Designing a minibinder against peptide chain release factor N(5)-glutamine methyltransferase

A methionine on a surface strand marks this site on the target, peptide chain release factor N(5)-glutamine methyltransferase from Eubacteriales. Valines and alanines extend the nonpolar surface around it, and arginines add positive charge nearby. All structures and outcomes described here are computed by a model, and none has been tested in the laboratory.

Target sequence: MLDLCAGSGCVGLAIGCRVPQARVVLGEVSEAALKICRQNVRRCGLSGRAVCMQTDARQKPSPALGEFHCIVSNPPYIPAGDIPSLDAAVRDYEPHLALDGGTDGLDFYRDIVERWRQALTPGGRLYFEVGIGQADSVLRIMRTAGFGDIQVVKDTNNIPRVVFGTLCAEI

Starting binder, 73 residues: LRRYIIRRIEELMRQPDRLGKGPPSPEALRAAIRDIEEFLRMLDGNPDAKREFAFPYDVFARFLAYHRELLAQ

Computed backbone of the complex, before any changes:
Amino acid sequence: MLDLCAGSGCVGLAIGCRVPQARVVLGEVSEAALKICRQNVRRCGLSGRAVCMQTDARQKPSPALGEFHCIVSNPPYIPAGDIPSLDAAVRDYEPHLALDGGTDGLDFYRDIVERWRQALTPGGRLYFEVGIGQADSVLRIMRTAGFGDIQVVKDTNNIPRVVFGTLCAEI
Amino acid sequence: LRRYIIRRIEELMRQPDRLGKGPPSPEALRAAIRDIEEFLRMLDGNPDAKREFAFPYDVFARFLAYHRELLAQ
Repeated sequence: MLDLCAGSGCVGLAIGCRVPQARVVLGEVSEAALKICRQNVRRCGLSGRAVCMQTDARQKPSPALGEFHCIVSNPPYIPAGDIPSLDAAVRDYEPHLALDGGTDGLDFYRDIVERWRQALTPGGRLYFEVGIGQADSVLRIMRTAGFGDIQVVKDTNNIPRVVFGTLCAEI
Repeated sequence: LRRYIIRRIEELMRQPDRLGKGPPSPEALRAAIRDIEEFLRMLDGNPDAKREFAFPYDVFARFLAYHRELLAQ
């Protein structure tokens, strides 16, 4: 599986811990986040089943990565104009690159859906964590790109937080 | 040996050729190929290590093939 925009690796490593057969690529562009991600791989004892690599989710995947049955991503999703109004702890602790989702907060979702579908096997699944109010927009992006069986999952406060779909398995 | 293998995996994965830049120079490709080949040969000579790090091994085998293709162009 691929965790794209992995940050500290929290999502991909949780899957690696819970699914003993899972092999995890943790893709992240920030070297600062990758240092933490490498530490977390070692702490989880997953160095034989997980690798961290520097990856720009807004560019096409390297052909050397091959294909994945599952891609999960929690990309930067905050509209660039909203970053100055965030809580100082969030704004000043997180690198701006980790927050900035472009003008409407959807740039990474568009780029990942467009470019990283080629890294999915037929019938593969793409899972996004989404910001508040973004689920319908992300669903439409995925549907327009030809993903089917698109579902929305809500958190414990009944807020849509995950959108996932299946790359068309026919032909 | 195990800690050395983990450090080599991390070092080899830092290469920036995946950041949307054009292909590396032939000299950089040859250096990457030599580094990856050396790492894979070390694991091939250590069966227990190769089993433990089978997934990183497969990743680097794919990278090796890709770098060789770029060099041949």

In the starting design, the binder's first helix lays I6, E10 and R14 along target R38, R42 and S47, with binder M13 against target V51 and M53. Its third helix sets F53, F55 and P56 on the target's strands and neighboring loop, while binder R62, F63 and Y66 gather around target A64. Every mutation is in the binder, and each mutant is made from, and compared with, the best design so far.

What does R14M/Y66H do to the starting design?

Result: The ranking is about the same, and the starting design stays. Methionine at 14 removes a positive charge from beside target R38, but only grazes that residue and target E31. Histidine at 66 rests on target P63 and A64, as tyrosine does. Relief from repulsion may be offset by lost packing, though the paired mutations leave this open.

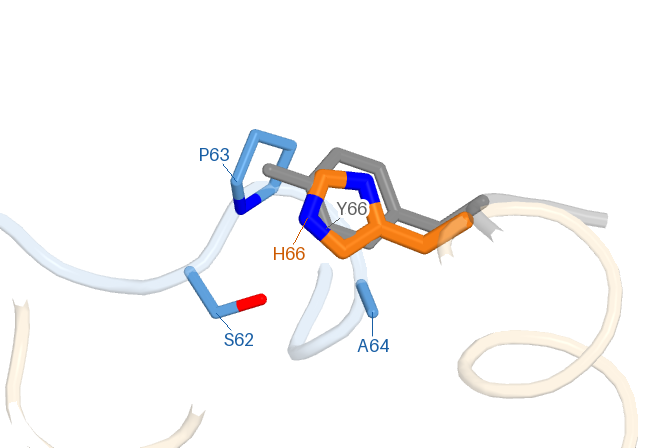
Y66H beside target S62, P63 and A64, with the old side chain gray, the new one orange and target residues blue. Dashes in these pictures mark polar contacts in a single prediction; the text counts only contacts that most of the models share.

How does E10L/P56L/F63L fare?

Result: It is predicted to bind far worse and is dropped. The model cannot place it reliably, so only the old contacts offer clues. Binder E10 forms a salt bridge with target R42, P56 fits against target G48 and V51, and F63 covers target M53 and A64. The leucines remove a charge, a backbone constraint and an aromatic ring together, and any of these losses could matter.

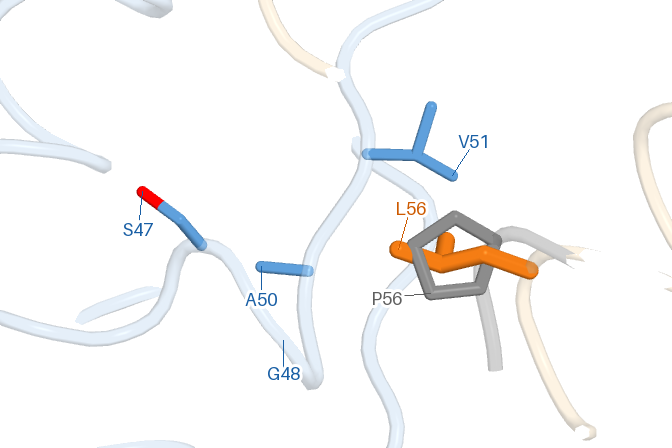
P56L with target S47, G48, A50 and V51.

What follows from Y4E, in the first helix?

Result: The mutant ranks higher, and Y4E is carried forward. Neither tyrosine nor glutamate makes a lasting target contact here. Elsewhere, binder M13 shifts from target M53 toward R38 and C52. The contacts do not explain the gain, though a negative charge might suit a helix so rich in arginine.

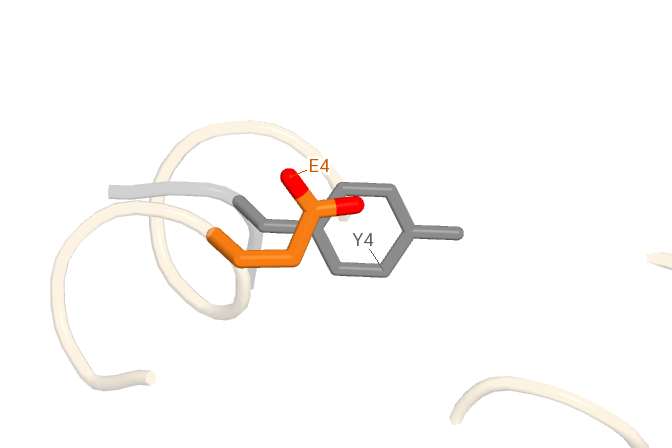
Y4E, with no target residue near enough to be drawn.

What happens when F55H/F63Y exchanges one pair of rings for another?

Result: The modelled interaction is essentially unchanged, and neither mutation is kept. Binder F55 lies against target R23, V24, V25, R49, A50 and V51. Histidine loses V25 and V51 but adds a hydrogen bond to the backbone of target V24. Tyrosine at 63 preserves the contacts with target M53, A64 and L65. Other flat rings appear acceptable at these positions, at least in combination.

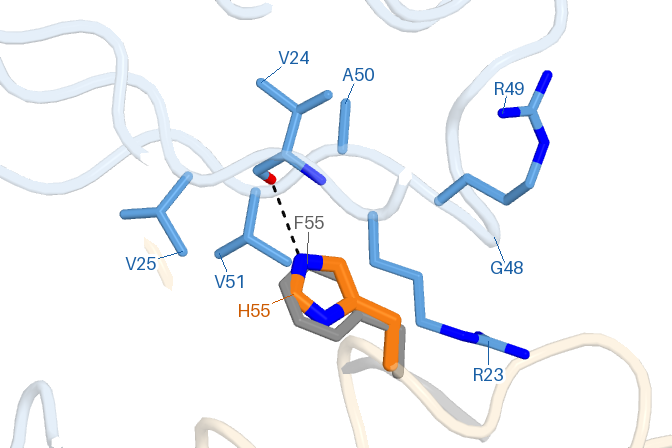
F55H among target R23 to V25 and G48 to V51.

How does the complex respond to F55M/R62L/F63M?

Result: This set is predicted to destabilize the complex greatly and is discarded. No dependable pose emerges. Flexible methionines replace both rings, and leucine replaces binder R62, which hydrogen-bonds to the backbone of target A64. Nonpolar character alone seems insufficient across these positions, but no single mutation can be blamed.

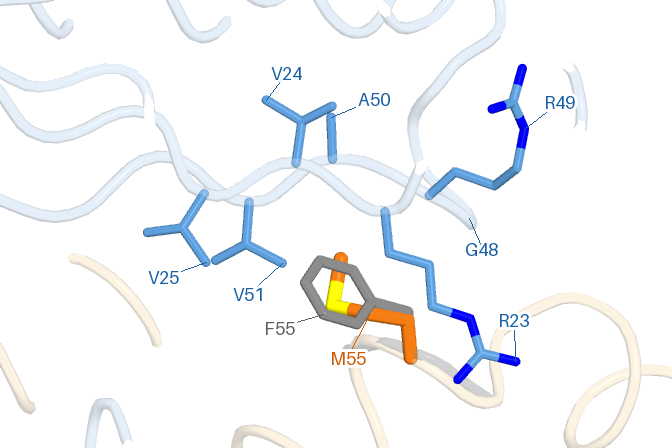
F55M laid onto the earlier design's pose, with target R23 to V25 and G48 to V51.

What is the effect of removing a hydroxyl with Y66F?

Result: Predicted binding stays about level, so tyrosine remains. Both rings lie against target P63 and A64, which suggests that the ring does the packing and the hydroxyl contributes little. The earlier histidine at this position fits that reading.

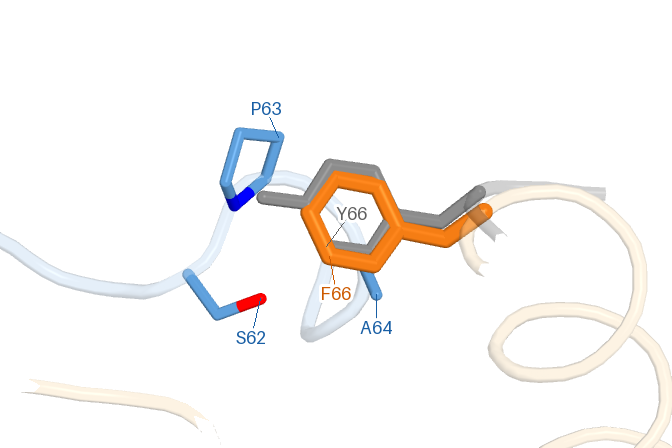
Y66F next to target S62, P63 and A64.

Where does L1N/G20Y rank?

Result: It ranks higher and becomes the best design so far. Binder position 1, in a loop at the start of the chain, has no persistent target contact before or after. Tyrosine at 20 just brushes target Q54, which glycine does not steadily reach. So light a touch hardly explains the gain, and the credit cannot be divided between the mutations.

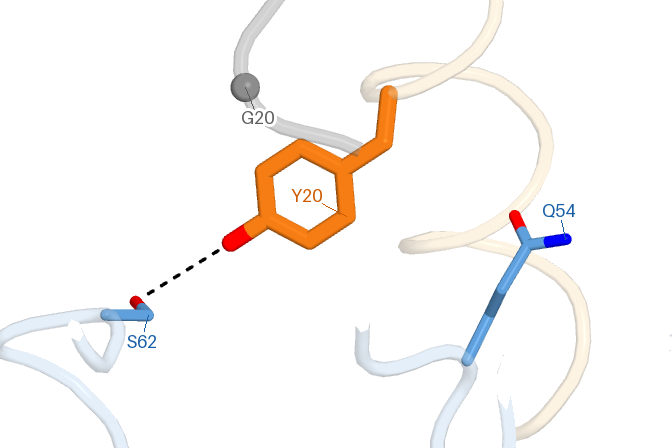
G20Y near target Q54 and S62, with the old binder laid onto the new pose.

What comes of putting branched side chains in the third helix with F55V/F63L?

Result: The modelled interaction gets much weaker, and both phenylalanines stay. Valine at 55 still reaches target R23 and R49, and its backbone hydrogen-bonds to that of target G48, but it loses V24, V25, A50 and V51. Leucine at 63 keeps target M53 and A64 while losing L65. The smaller side chains probably leave too much nonpolar surface uncovered.

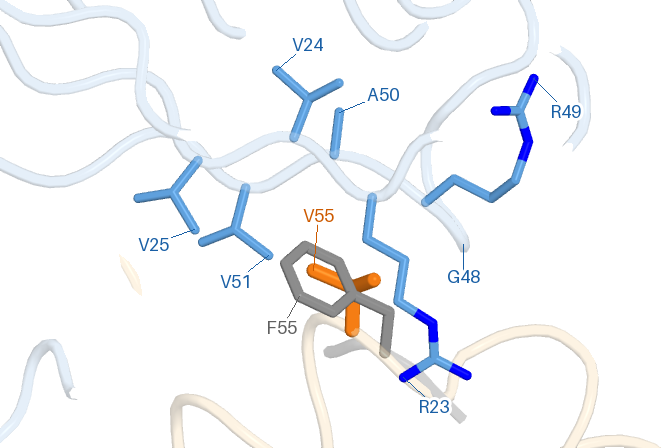
F55V with target R23 to V25 and G48 to V51.

How does M13W/F55E compare?

Result: It is expected to be a much weaker binder and is set aside, with no trustworthy pose to inspect. Binder M13 sits against target R38, V51 and C52, where tryptophan may be too bulky. Glutamate at 55 brings a charge to a largely nonpolar patch. Either could account for the fall.

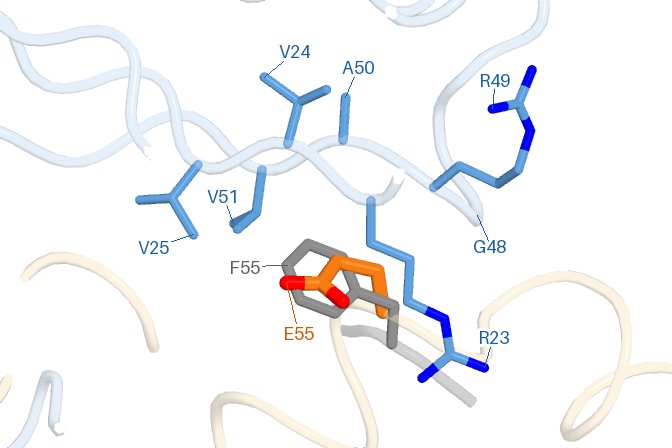
F55E with target R23 to V25 and G48 to V51.

What does E10D/F55V do?

Result: It ranks far lower and is not kept. Aspartate at 10, though shorter than glutamate, preserves the salt bridge with target R42. Valine at 55 again gains the backbone hydrogen bond to target G48 and gives up target V24, V25, A50 and V51. As the mutation shared with F55V/F63L, it is the likelier cause, although neither mutant isolates it.

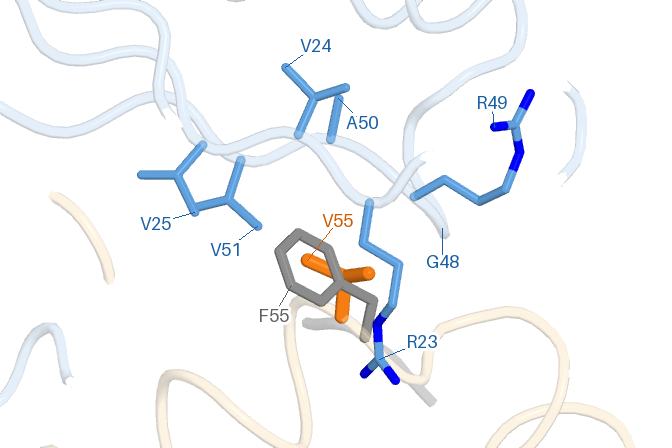
F55V shown with target R23 to V25 and G48 to V51.

What happens with F55S alone?

Result: The mutant is predicted to bind far worse, so phenylalanine stays. Its placement on the target is uncertain, but here the loss belongs to one mutation. A small polar serine presumably cannot cover the target valines and alanine that the ring spans.

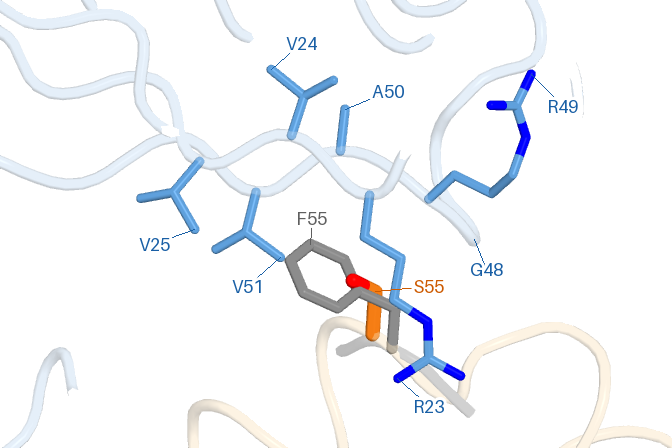
F55S with target R23 to V25 and G48 to V51.

How does P16I/Y20G/F63W fare?

Result: It is predicted to stabilize the complex greatly and becomes the best design so far, with glycine restored at 20. Tryptophan at 63 lies on target S62 and A64, leaving M53 and L65. Neither I16 nor G20 holds a steady target contact, yet the first helix engages differently. Binder D17 hydrogen-bonds to the backbone of target Q54, E10 meets target R38, and M13 returns from target R38 and C52 to M53. Proline lacks the amide hydrogen that helices use for bonding, so its removal may let this helix settle, but this mutant alone cannot establish that.

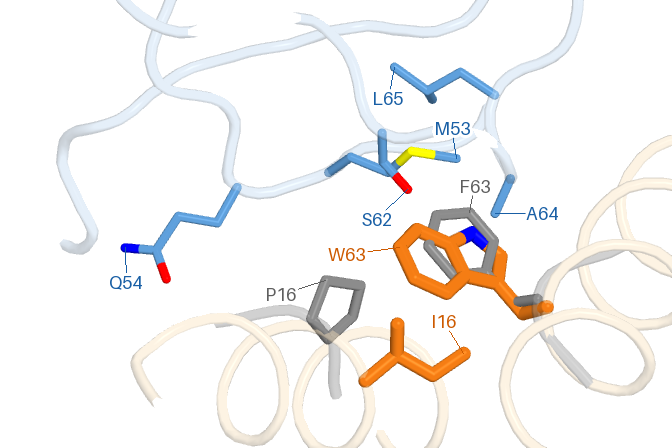
F63W and P16I with target M53, Q54, S62, A64 and L65.

What is the effect of F55D, which puts an acid near target R23 and R49?

Result: The modelled interaction gets far weaker, and the mutation is rejected. The model finds no convincing pose. Any attraction to the arginines apparently fails to repay the loss of the ring and the cost of stripping water from a carboxylate beside the target's valines.

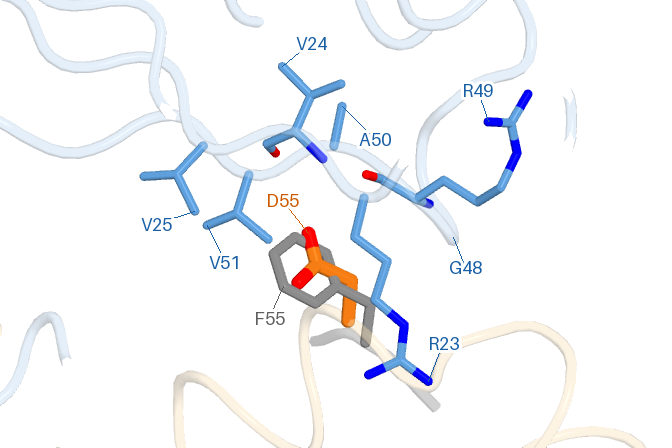
F55D with target R23 to V25 and G48 to V51.

What happens when W63F restores the original ring?

Result: The rank hardly moves, and tryptophan is retained. Phenylalanine contacts target M53 and A64, where tryptophan contacts S62 and A64. Since either ring serves, the large gain from P16I/Y20G/F63W probably comes from P16I, Y20G or both.

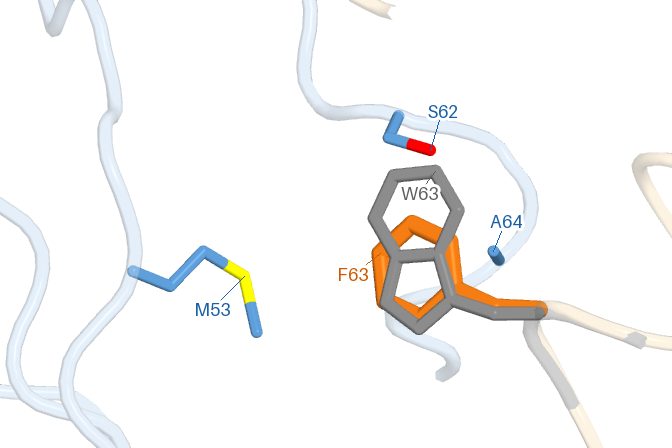
W63F beside target M53, S62 and A64.

How does a positive charge fare in F55K?

Result: This mutant is expected to be a far weaker binder and is dropped. Its position on the target cannot be assigned with confidence. Lysine offers no flat face and may be repelled by target R23 and R49. Because serine and aspartate also rank far lower, the missing ring is the simplest shared explanation.

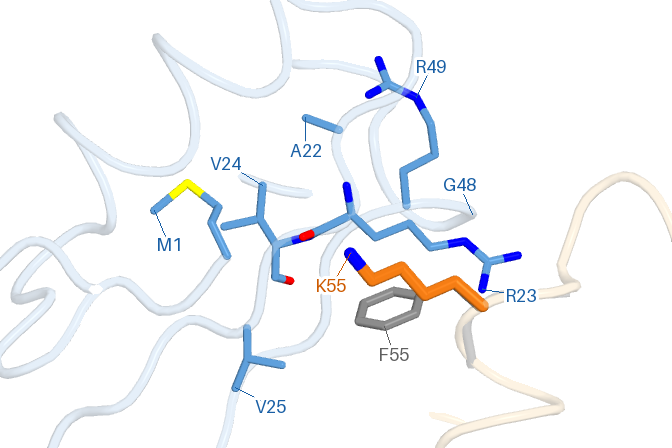
F55K laid onto the earlier design's pose, with target M1, A22 to V25, G48 and R49.

What follows from I6Q/R14E?

Result: The pair is predicted to bind worse and is not adopted. Binder I6 leans on target R42 and S47; glutamine hydrogen-bonds to S47 but loses R42. Glutamate at 14 ends the like-charge pairing with target R38 yet scarcely reaches it, and binder D17 forms a salt bridge with R38 instead. Binder W63 also loses target A64. The new polar bonds seem not to make up for the packing given away.

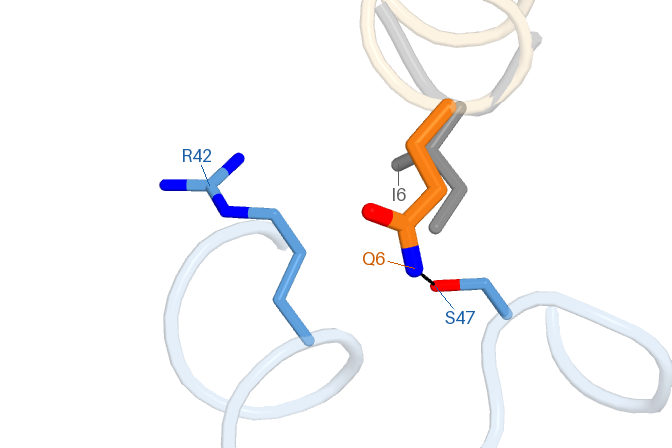
I6Q beside target R42 and S47.

Where does I6S/F53V rank?

Result: It ranks far lower, and neither mutation is kept. Serine at 6 loses target R42 and only skims S47. Binder F53 covers target S47 and G48, whereas valine makes just a glancing contact with G48. Binder E10, F55 and W63 lose some packing too, so shrinking both side chains may loosen the wider interface.

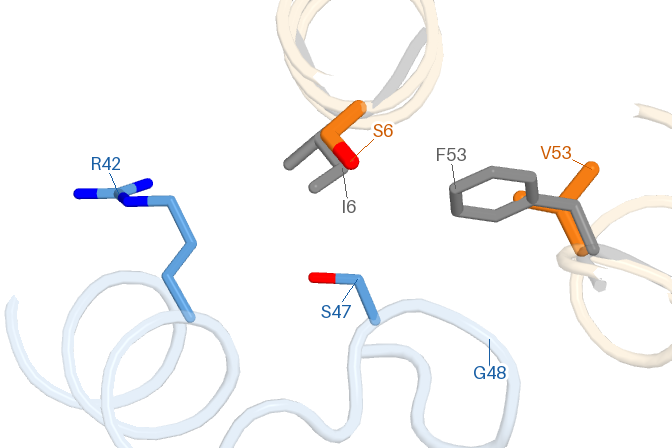
I6S and F53V with target R42, S47 and G48.

The best design overall comes from P16I/Y20G/F63W and differs from the start by L1N/Y4E/P16I/F63W. It ranks far higher than the starting design, and its interface is predicted with confidence.

Final binder: NRREIIRRIEELMRQIDRLGKGPPSPEALRAAIRDIEEFLRMLDGNPDAKREFAFPYDVFARWLAYHRELLAQ

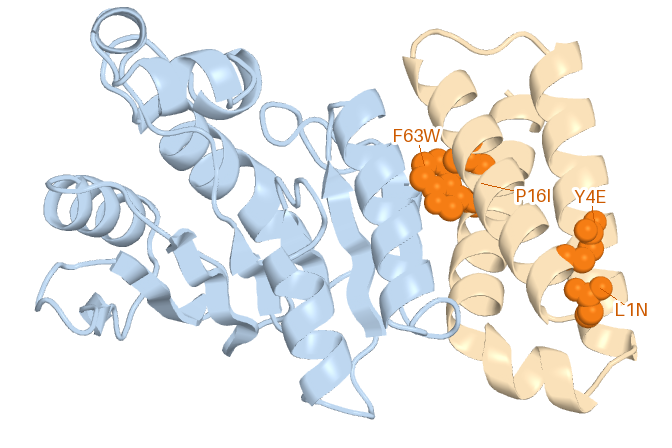
The final complex, with the target pale blue, the binder pale orange and side chains that differ from the start as orange spheres.

The predictions favor, most clearly, a flat ring at binder position 55, spread over target R23 to V25 and R49 to V51. Phenylalanine serves, and histidine is tolerated alongside F63Y. Rings also suit the area around target A64, with more latitude: phenylalanine or tryptophan at binder 63, and tyrosine or phenylalanine at 66. The favored designs keep bulky nonpolar residues at binder 6 and 53 by target S47, along with E10 paired to target R42, and M13 and P56 against target V51, although these positions are only mutated in combinations.

The predicted gains come with mutations that make little direct contact, namely glutamate at 4, the L1N/G20Y pair and the set that removes proline from 16. The predictions argue against small or charged residues at 55, against shrinking 6 and 53 together, and against giving up broad packing for an isolated hydrogen bond.